# Antibody Fv variants against a bacterial DUF306 domain-containing protein

Target, a bacterial DUF306 domain-containing protein (possibly a single domain of it): MSKIDRRSALTFGLAAASAAMIEPAAAQTTGYKDTTPWPGVVVREYDGETPSLIPGFKTVSMRDIIMQPGSKTMGPPMMNAMVCHITEGELRLEQDEKTFTGKKNFVWTCNKDTKEQAFNDGNVVAIMRITDLKA

Starting Fv: VH: EVQLVQSGAEVKKPGSSVKVSCKASGGTLSGYIISWVRQAPGQGLEWMGAIRFTTGKANYAQKFQGRVTITADESTSTAYMELSSLRSEDTAVYYCARGIYASNTLDYWGQGTLVTVSS VL: NFMLTQPHSVSESPGKTVTISCTRSSGSIGNMYVQWYQQRPGSAPTTVIYEDKKRPSGVPDRFSGSIDSSSNSASLTISGLKTEDEADYYCQSIDYITASVIFGGGTKLTVL

Structure prediction before any mutation:
């Protein structure tokens, strides 16, 4: 009999298998996964790359960039067009040759191949929500 | 306390160029933006352009694109603004100001340099 | 670039309160920080408000800044007016598309 879920198959299977099992622990964080690609920066990718009804784009997906004070992003040029929204704190943005500071609730866009770097020069956590628009 | 000291007043003829210097003392320009702002007699403030001091990368207001050149010399803590093809309407006080990246505040201003263009 | 529009002049008596408006023509005033500068005749500008509402050290607390999203404007408020407050005042923001510094047209404050 059975144990469950979520992280593995142990399944238990379910069923296995079941039953027997498991930690379930299971995703105490359902619906997204976190990675830490740079010091002080957590990228939270929400599950569900979704078919798009927007002309010109096939799918959309969403991630949060959660930035501790003093942290910065260091990624390659953007892989997709995107809509960006600062949901907490504020960020200094270097977009190609331009520099500007966005306050909480600032919304802007990047195109595919734009080089953008964000810096949290503040003293509280900043969060940038990114909707990727994938052609 | 940072002070920005600008070069002295100049009288120029139409068609010529002027180069105004802006030297920091008592502090650094490293990591800051230096903006150039002018003010014609009786008029408001008009931004001309700026330079990121450490990288030497400049950007310009559209109105001055092609006539203004902004440079920086990190070894002397000095920024320069050169305006070419001068006309009488370029008569103004020219200010340099230190810009803070995070707030875009111009926190220290030079004393201003009067440039008079007359024939 | 967007424009920042200020009244040409305002006047008020000593001890009273004045508010100087700064209205943004396109895009939201709340997107970028607004600064305010005071300029007395013959002098360079000095900062009286930065980051919408913060005061530099040495600026009296009777100077305050605010943002009103519904009118798409920033305001500088000076209470307890003194004759020394008589000056020109400029608001300033950034156009993020062009990375340009944008000044308002300036307001002459007269204290009568």
């Amino acid at each position: 009999m059975s144990k469950i879920d979520r992280r593995s198959a142990l399944t238990f299977g379910l069923a296995a298998a079941s039953a027997a099992m498991i930690e379930p622990a299971a995703a105490q964080t359902t619906g997204y996964k976190d990675t830490t690609p740079w010091p002080g920066v957590v990228v939270r990718e929400y599950d569900g790359e979704t078919p798009s009804l927007i002309p010109g784009f096939k799918t959309v997906s969403m991630r949060d960039i959660i930035m501790q004070p003093g942290s910065k992003t260091m990624g390659p040029p953007m892989m997709n067009a995107m809509v960006c929204h600062i949901t907490e704190g504020e960020l200094r943005l270097e977009q190609d040759e331009k520099t500007f500071t966005g306050k909480k609730n600032f919304v802007w866009t990047c195109n595919k191949d734009t080089k953008e770097q964000a810096f949290n020069d503040g003293n509280v956590v900043a969060i940038m929500r990114i909707t990727d628009l994938k052609a | 306390e940072v002070q920005l000291v600008q070069s002295g007043a100049e009288v120029k003829k139409p068609g010529s160029s002027v180069k105004v210097s802006c030297k920091a003392s008592g502090g650094t320009l490293s990591g800051y933006i230096i903006s150039w702002v002018r003010q014609a007699p009786g008029q408001g403030l008009e931004w001309m352009g700026a330079i990121r001091f450490t990288t030497g990368k400049a950007n310009y207001a559209q109105k001055f694109q092609g006539r203004v050149t902004i440079t920086a010399d990190e070894s002397t803590s000095t920024a320069y603004m050169e305006l070419s093809s001068l006309r009488s309407e370029d008569t103004a006080v020219y200010y340099c100001a230190r810009g803070i990246y995070a707030s875009n505040t111009l926190d220290y201003w030079g004393q201003g340099t009067l440039v008079t263009v007359s024939s | 670039n967007f424009m920042l529009t200020q009244p040409h002049s305002v006047s008020e008596s000593p001890g009273k309160t004045v508010t100087i408006s700064c209205t943004r023509s396109s895009g939201s005033i709340g997107n970028m920080y607004v600064q305010w500068y005071q300029q007395r005749p013959g002098s360079a500008p000095t900062t009286v408000i930065y980051e919408d509402k913060k005061r530099p050290s040495g600026v009296p607390d009777r100077f305050s800044g605010s943002i009103d999203s519904s009118s798409n404007s920033a305001s500088l408020t000076i209470s307890g007016l003194k004759t020394e407050d008589e000056a020109d005042y400029y608001c300033q923001s950034i156009d993020y598309i062009t990375a340009s510094v944008i000044f308002g047209g300036g307001t002459k404050l007269t204290v009568l």

Antibody residues are marked HC (heavy chain) or LC (light chain), and residues without a chain mark belong to the target. Numbering runs sequentially along each chain shown and follows no antibody scheme. All structures and effects on binding described here were predicted by computation, and none was measured in the laboratory.

The site covered strands and loops of the target, mainly from Glu90 to Trp108. It included acidic residues (Glu90, Glu94, Asp96, Glu97), basic residues (Arg92, Lys98, Lys103) and an aromatic group (Phe100, Phe106, Trp108). In the starting model, CDR-H2 faced Glu94 and Glu97, while CDR-H3 lay against Arg92, Thr99 and Thr101. The light chain loops covered the aromatic group, along with Glu90, Lys98 and Lys103. Each mutant was made from, and compared with, the best design at that point, called the baseline.

1. HC Y101L, in CDR-H3, was predicted to bind better than the starting Fv. The tyrosine had rested against Arg92 and Thr99 and made a backbone hydrogen bond to Thr101. In this model the leucine kept only the Thr99 contact, while LC Asn31 gained a main-chain hydrogen bond with Lys103. A smaller side chain may have let the Fv settle differently, but the local contacts alone did not explain the gain. The mutant became the baseline.

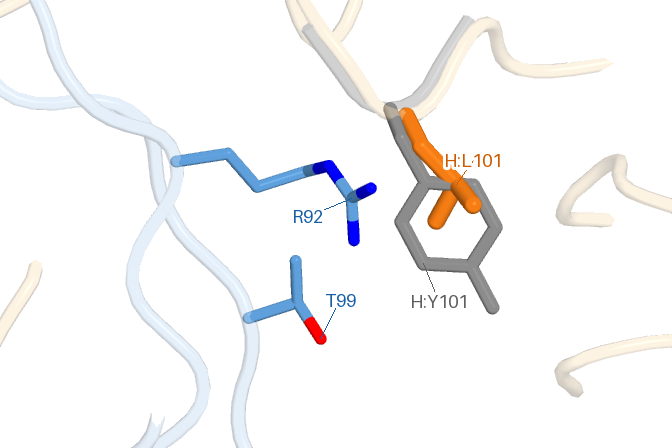
HC Y101L beside target Arg92 and Thr99, with the old side chain in gray, the new one in orange and target residues in blue. The close-ups each come from a single predicted structure, whose polar contacts are dashed; the description keeps to bonds found in a majority of the models.

2. With LC D52T, in CDR-L2, the Fv was predicted to bind far worse. The aspartate had formed a salt bridge with Lys103, which neutral threonine cannot do. The mutant could not be placed reliably on the target, so its contacts were unknown, and the lost charge pair was only the likely cause. The baseline kept its aspartate.

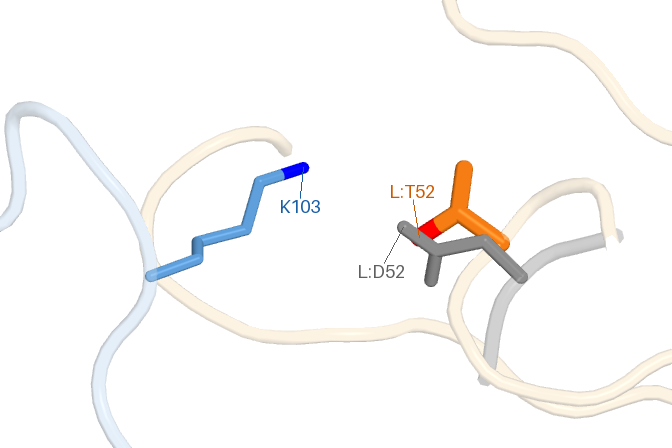
LC D52T, shown with target Lys103.

3. LC D52I was predicted to bind far worse than the baseline. Isoleucine offered only hydrocarbon where the amino group of Lys103 had met a carboxylate, and again no trustworthy model of the complex emerged. Threonine and isoleucine both lack charge and both branch at the beta carbon, so shape may have added to the cost. The mutation was dropped.

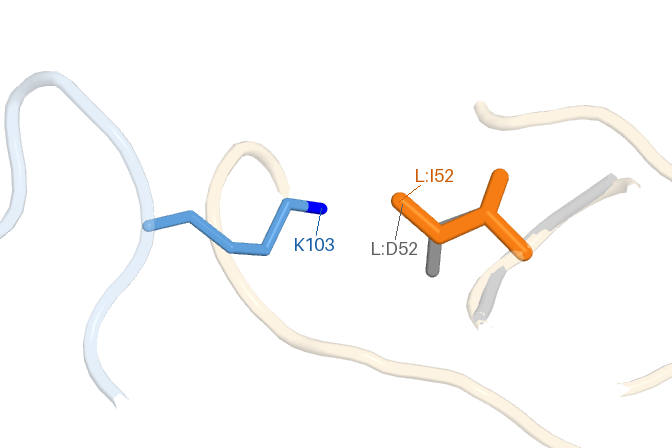
LC D52I, laid onto the pose of the baseline, with target Lys103.

4. The CDR-L1 mutation LC M32F gave an Fv predicted to bind better. Methionine had touched Phe100, Thr101 and Phe106, whereas phenylalanine lay against Gly102 and Phe106. Nearby, LC Ile94 came into contact with Phe100. A flat, rigid ring probably suited this aromatic part of the target better than a flexible chain did. The mutation was carried forward.

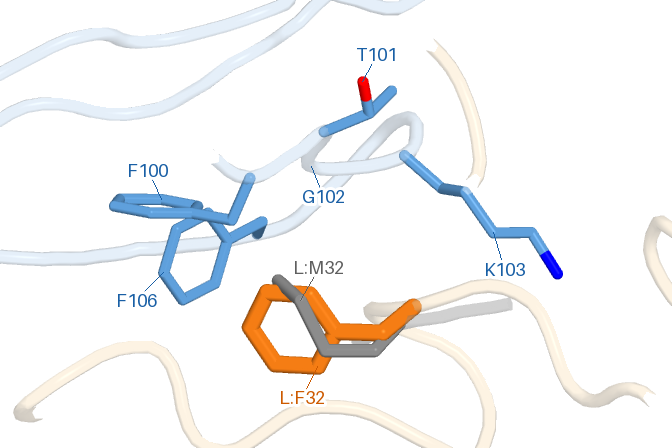
LC M32F among target Phe100, Thr101, Gly102, Lys103 and Phe106.

5. HC A102K, in CDR-H3, was predicted to bind better and joined the baseline. Alanine had contributed only a backbone hydrogen bond to Thr101. Lysine preserved that bond, formed a salt bridge with Glu90 and reached Asp121, and LC Phe32 picked up a contact with Phe100. The gain plausibly came from extending a positive charge toward acidic residues that a methyl group could not reach.

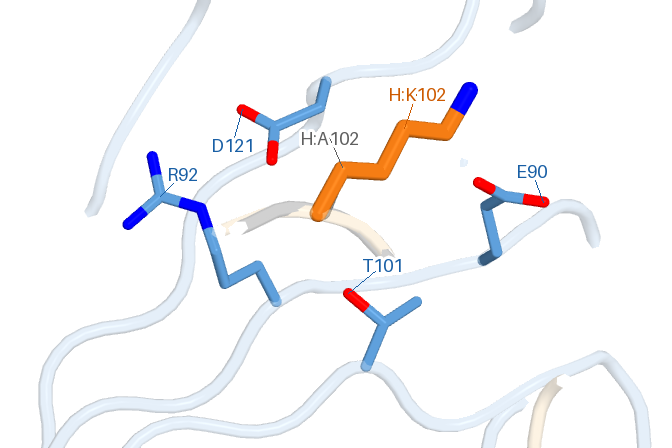
HC A102K with target Glu90, Arg92, Thr101 and Asp121.

6. Predicted binding was about the same after LC T98S, in CDR-L3. Threonine and serine each only grazed Lys98, so the methyl group that distinguishes them seemed to have little to do at the interface. HC Lys102 lost its contact with Asp121 at no evident cost. The baseline was left as it was.

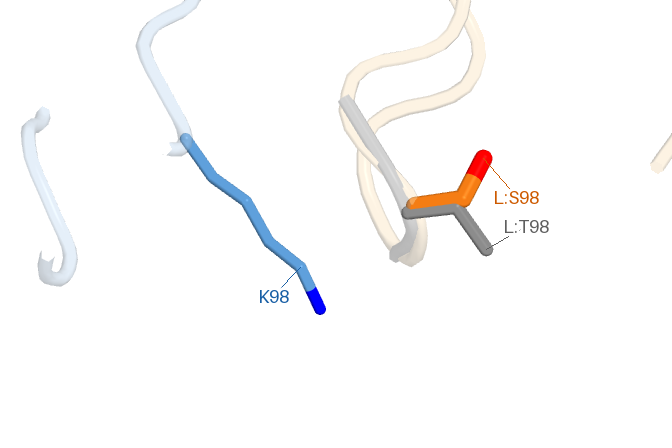
LC T98S next to target Lys98.

7. LC Y33F, in CDR-L1, was predicted to bind about as well as the baseline. Removing the hydroxyl removed a hydrogen bond to Glu90, but the ring still lay against Glu90, Thr101 and Lys103. That bond apparently added little, perhaps because Glu90 also had HC Lys102 as a partner. Tyrosine was retained.

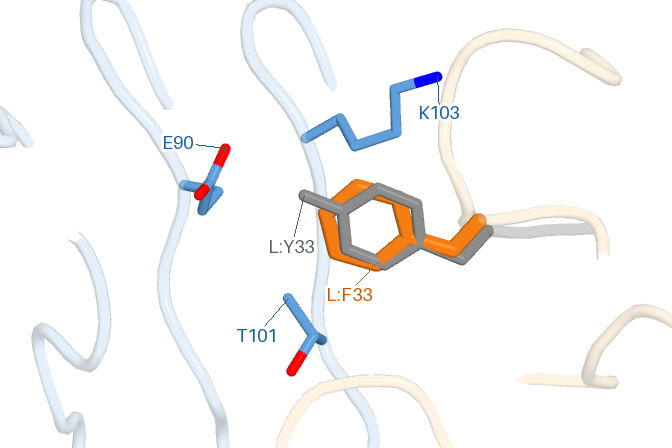
LC Y33F with target Glu90, Thr101 and Lys103.

8. The LC D52Q mutant was predicted to bind worse and was set aside. Glutamine made only marginal contact with Lys103, where aspartate had made a salt bridge. The penalty was smaller than with threonine or isoleucine, possibly because a flexible polar side chain was easier to accommodate. Still, all three neutral replacements fell short, which pointed to the negative charge as the useful feature.

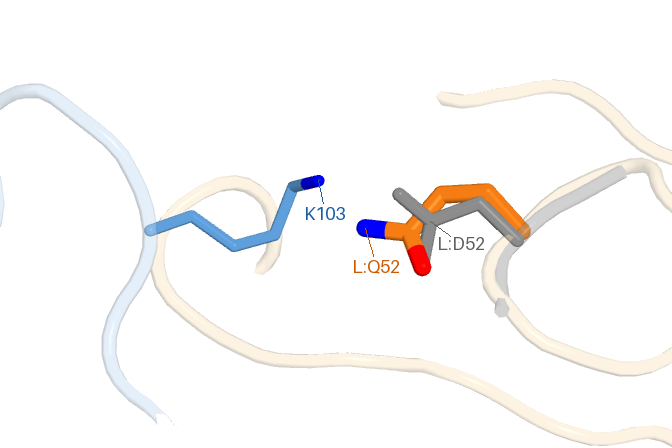
LC D52Q and target Lys103.

9. LC N31F, in CDR-L1, left predicted binding essentially unchanged. Both residues touched Phe106 and made the main-chain hydrogen bond with Lys103, which needs no particular side chain. The ring also reached Asn105, but this added contact with a polar residue brought no clear benefit. The baseline kept asparagine.

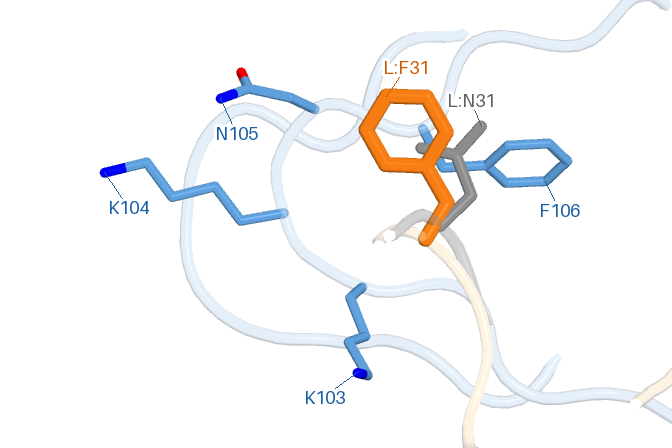
LC N31F alongside target Lys103, Lys104, Asn105 and Phe106.

10. With HC N59W, in CDR-H2, the Fv was predicted to bind better. Asparagine had leaned on Glu97, while tryptophan lay against Lys98, whose long aliphatic stem is a good partner for an indole ring. HC Arg52 now engaged Glu97 through a salt bridge, close packing and a hydrogen bond to its backbone. The gain could have come from the tryptophan itself, from these new arginine contacts, or from both. This mutant became the baseline.

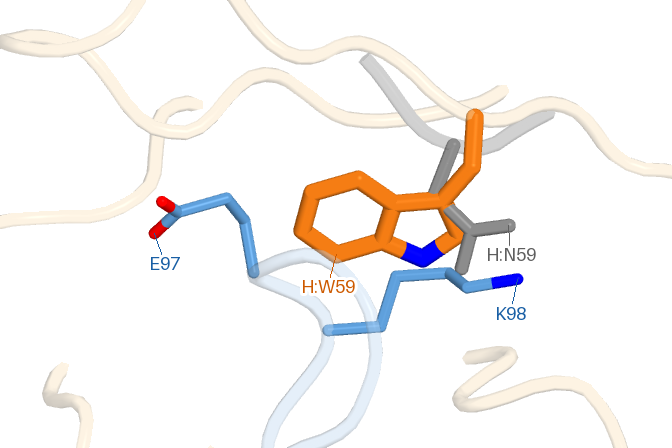
HC N59W near target Glu97 and Lys98.

11. LC Y33I was predicted to bind worse. Isoleucine held on to Thr101 but gave up the hydrogen bond to Glu90 and the packing against Glu90 and Lys103. Elsewhere, HC Arg52 lost its salt bridge with Glu97 and HC Leu101 lost a contact it had regained with Arg92, while HC Thr55 and LC Phe32 gained hydrogen bonds. Since phenylalanine had been tolerated here, the broad face of the ring was probably what isoleucine failed to replace. The mutation was not kept.

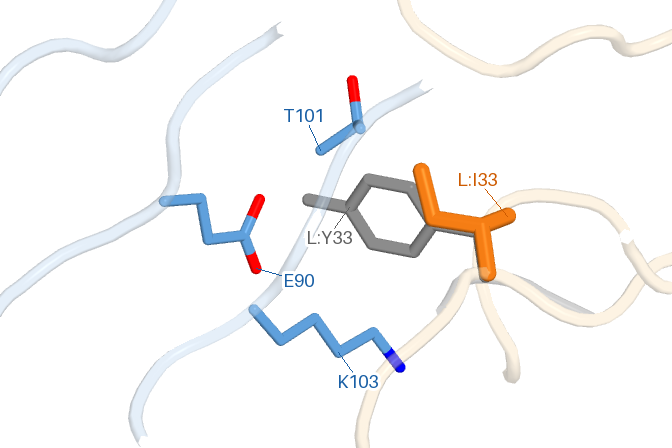
LC Y33I, shown with target Glu90, Thr101 and Lys103.

12. HC R52I, in CDR-H2, produced a mutant predicted to bind far worse. Arginine had formed salt bridges with Glu94 and Glu97 and a hydrogen bond to the Glu97 backbone, whereas isoleucine merely touched Thr99. Its neighbors also lost their hold, HC Thr55 on Glu97 and HC Lys57 on Asp96, including a salt bridge. The mutation did remove a positive charge from the vicinity of Arg92, but any relief seemed small beside the loss of the acidic partners. Arginine stayed.

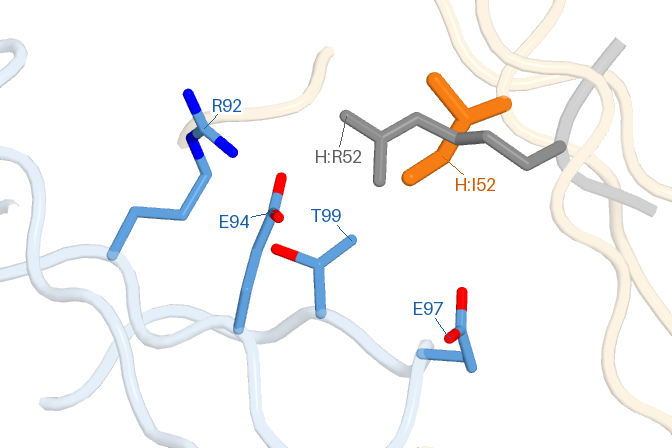
HC R52I among target Arg92, Glu94, Glu97 and Thr99.

13. The Fv carrying HC K102S was predicted to bind worse, and lysine remained in the baseline. Serine kept the backbone hydrogen bond to Thr101 but reached neither Glu90 nor Asp121. Around Glu97, HC Thr55 gained a hydrogen bond and HC Arg52 lost its packing. Serine thus behaved much like the original alanine, supporting the idea that lysine's advantage lay in its length and charge.

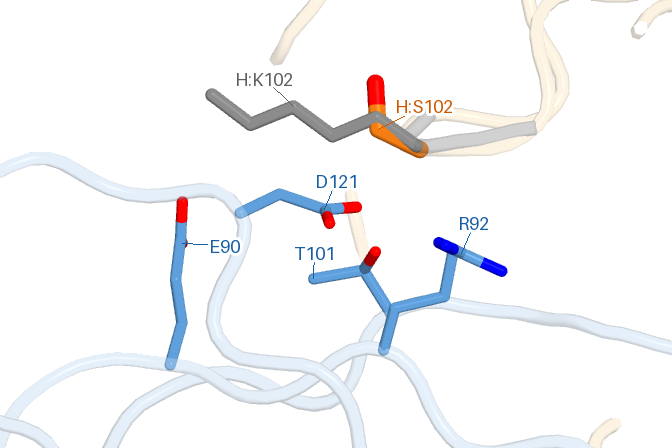
HC K102S with target Glu90, Arg92, Thr101 and Asp121.

14. LC Y33R was predicted to bind far worse. Arginine formed a salt bridge with Glu90 and still touched Thr101, but it lost the ring's packing against Glu90 and Lys103. As with isoleucine, HC Thr55 and LC Phe32 gained hydrogen bonds while HC Arg52 lost its salt bridge with Glu97. The larger penalty may have reflected the crowding of another positive charge near target Lys103 and HC Lys102, the latter already paired with Glu90. The baseline kept tyrosine.

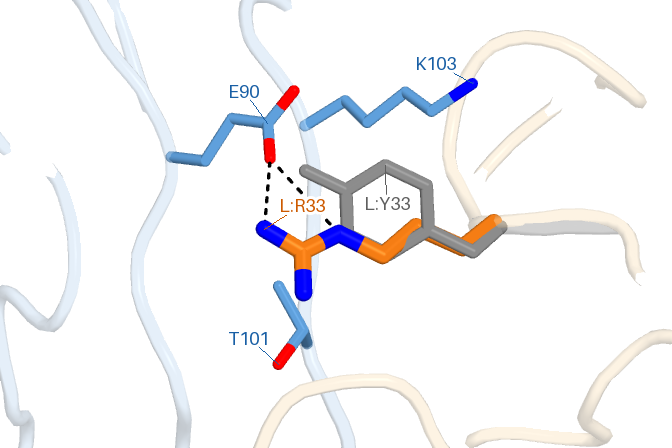
LC Y33R beside target Glu90, Thr101 and Lys103.

The best design overall was mutant 10, which combined HC N59W/Y101L/A102K with LC M32F. It was predicted to bind far better than the starting Fv, and its interface was modelled with confidence.

Final Fv: VH: EVQLVQSGAEVKKPGSSVKVSCKASGGTLSGYIISWVRQAPGQGLEWMGAIRFTTGKAWYAQKFQGRVTITADESTSTAYMELSSLRSEDTAVYYCARGILKSNTLDYWGQGTLVTVSS VL: NFMLTQPHSVSESPGKTVTISCTRSSGSIGNFYVQWYQQRPGSAPTTVIYEDKKRPSGVPDRFSGSIDSSSNSASLTISGLKTEDEADYYCQSIDYITASVIFGGGTKLTVL

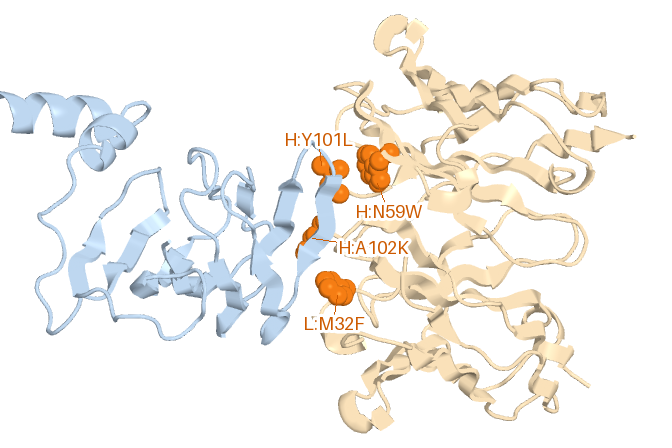
The whole final complex, with the target in pale blue, the Fv in pale orange and the side chains that differ from the start as orange spheres.

Against this target, the predictions favored matched charges at three positions: an arginine at HC 52 for Glu94 and Glu97, a lysine at HC 102 for Glu90, and an aspartate at LC 52 for Lys103. They also favored an aromatic ring at LC 33, either tyrosine or phenylalanine, spanning Glu90, Thr101 and Lys103. Phenylalanine was preferred at LC 32, where it shared the target's aromatic patch with LC Ile94 and LC Tyr96, neither of which was varied. Tryptophan at HC 59, against Lys98, and leucine at HC 101, against Arg92 and Thr99, each improved predicted binding. LC 31 and LC 98 were indifferent to the one change tried at each.

The predictions disfavored neutral replacements at any of the three charged positions. They also disfavored giving up the ring at LC 33, even for a side chain that made a new salt bridge.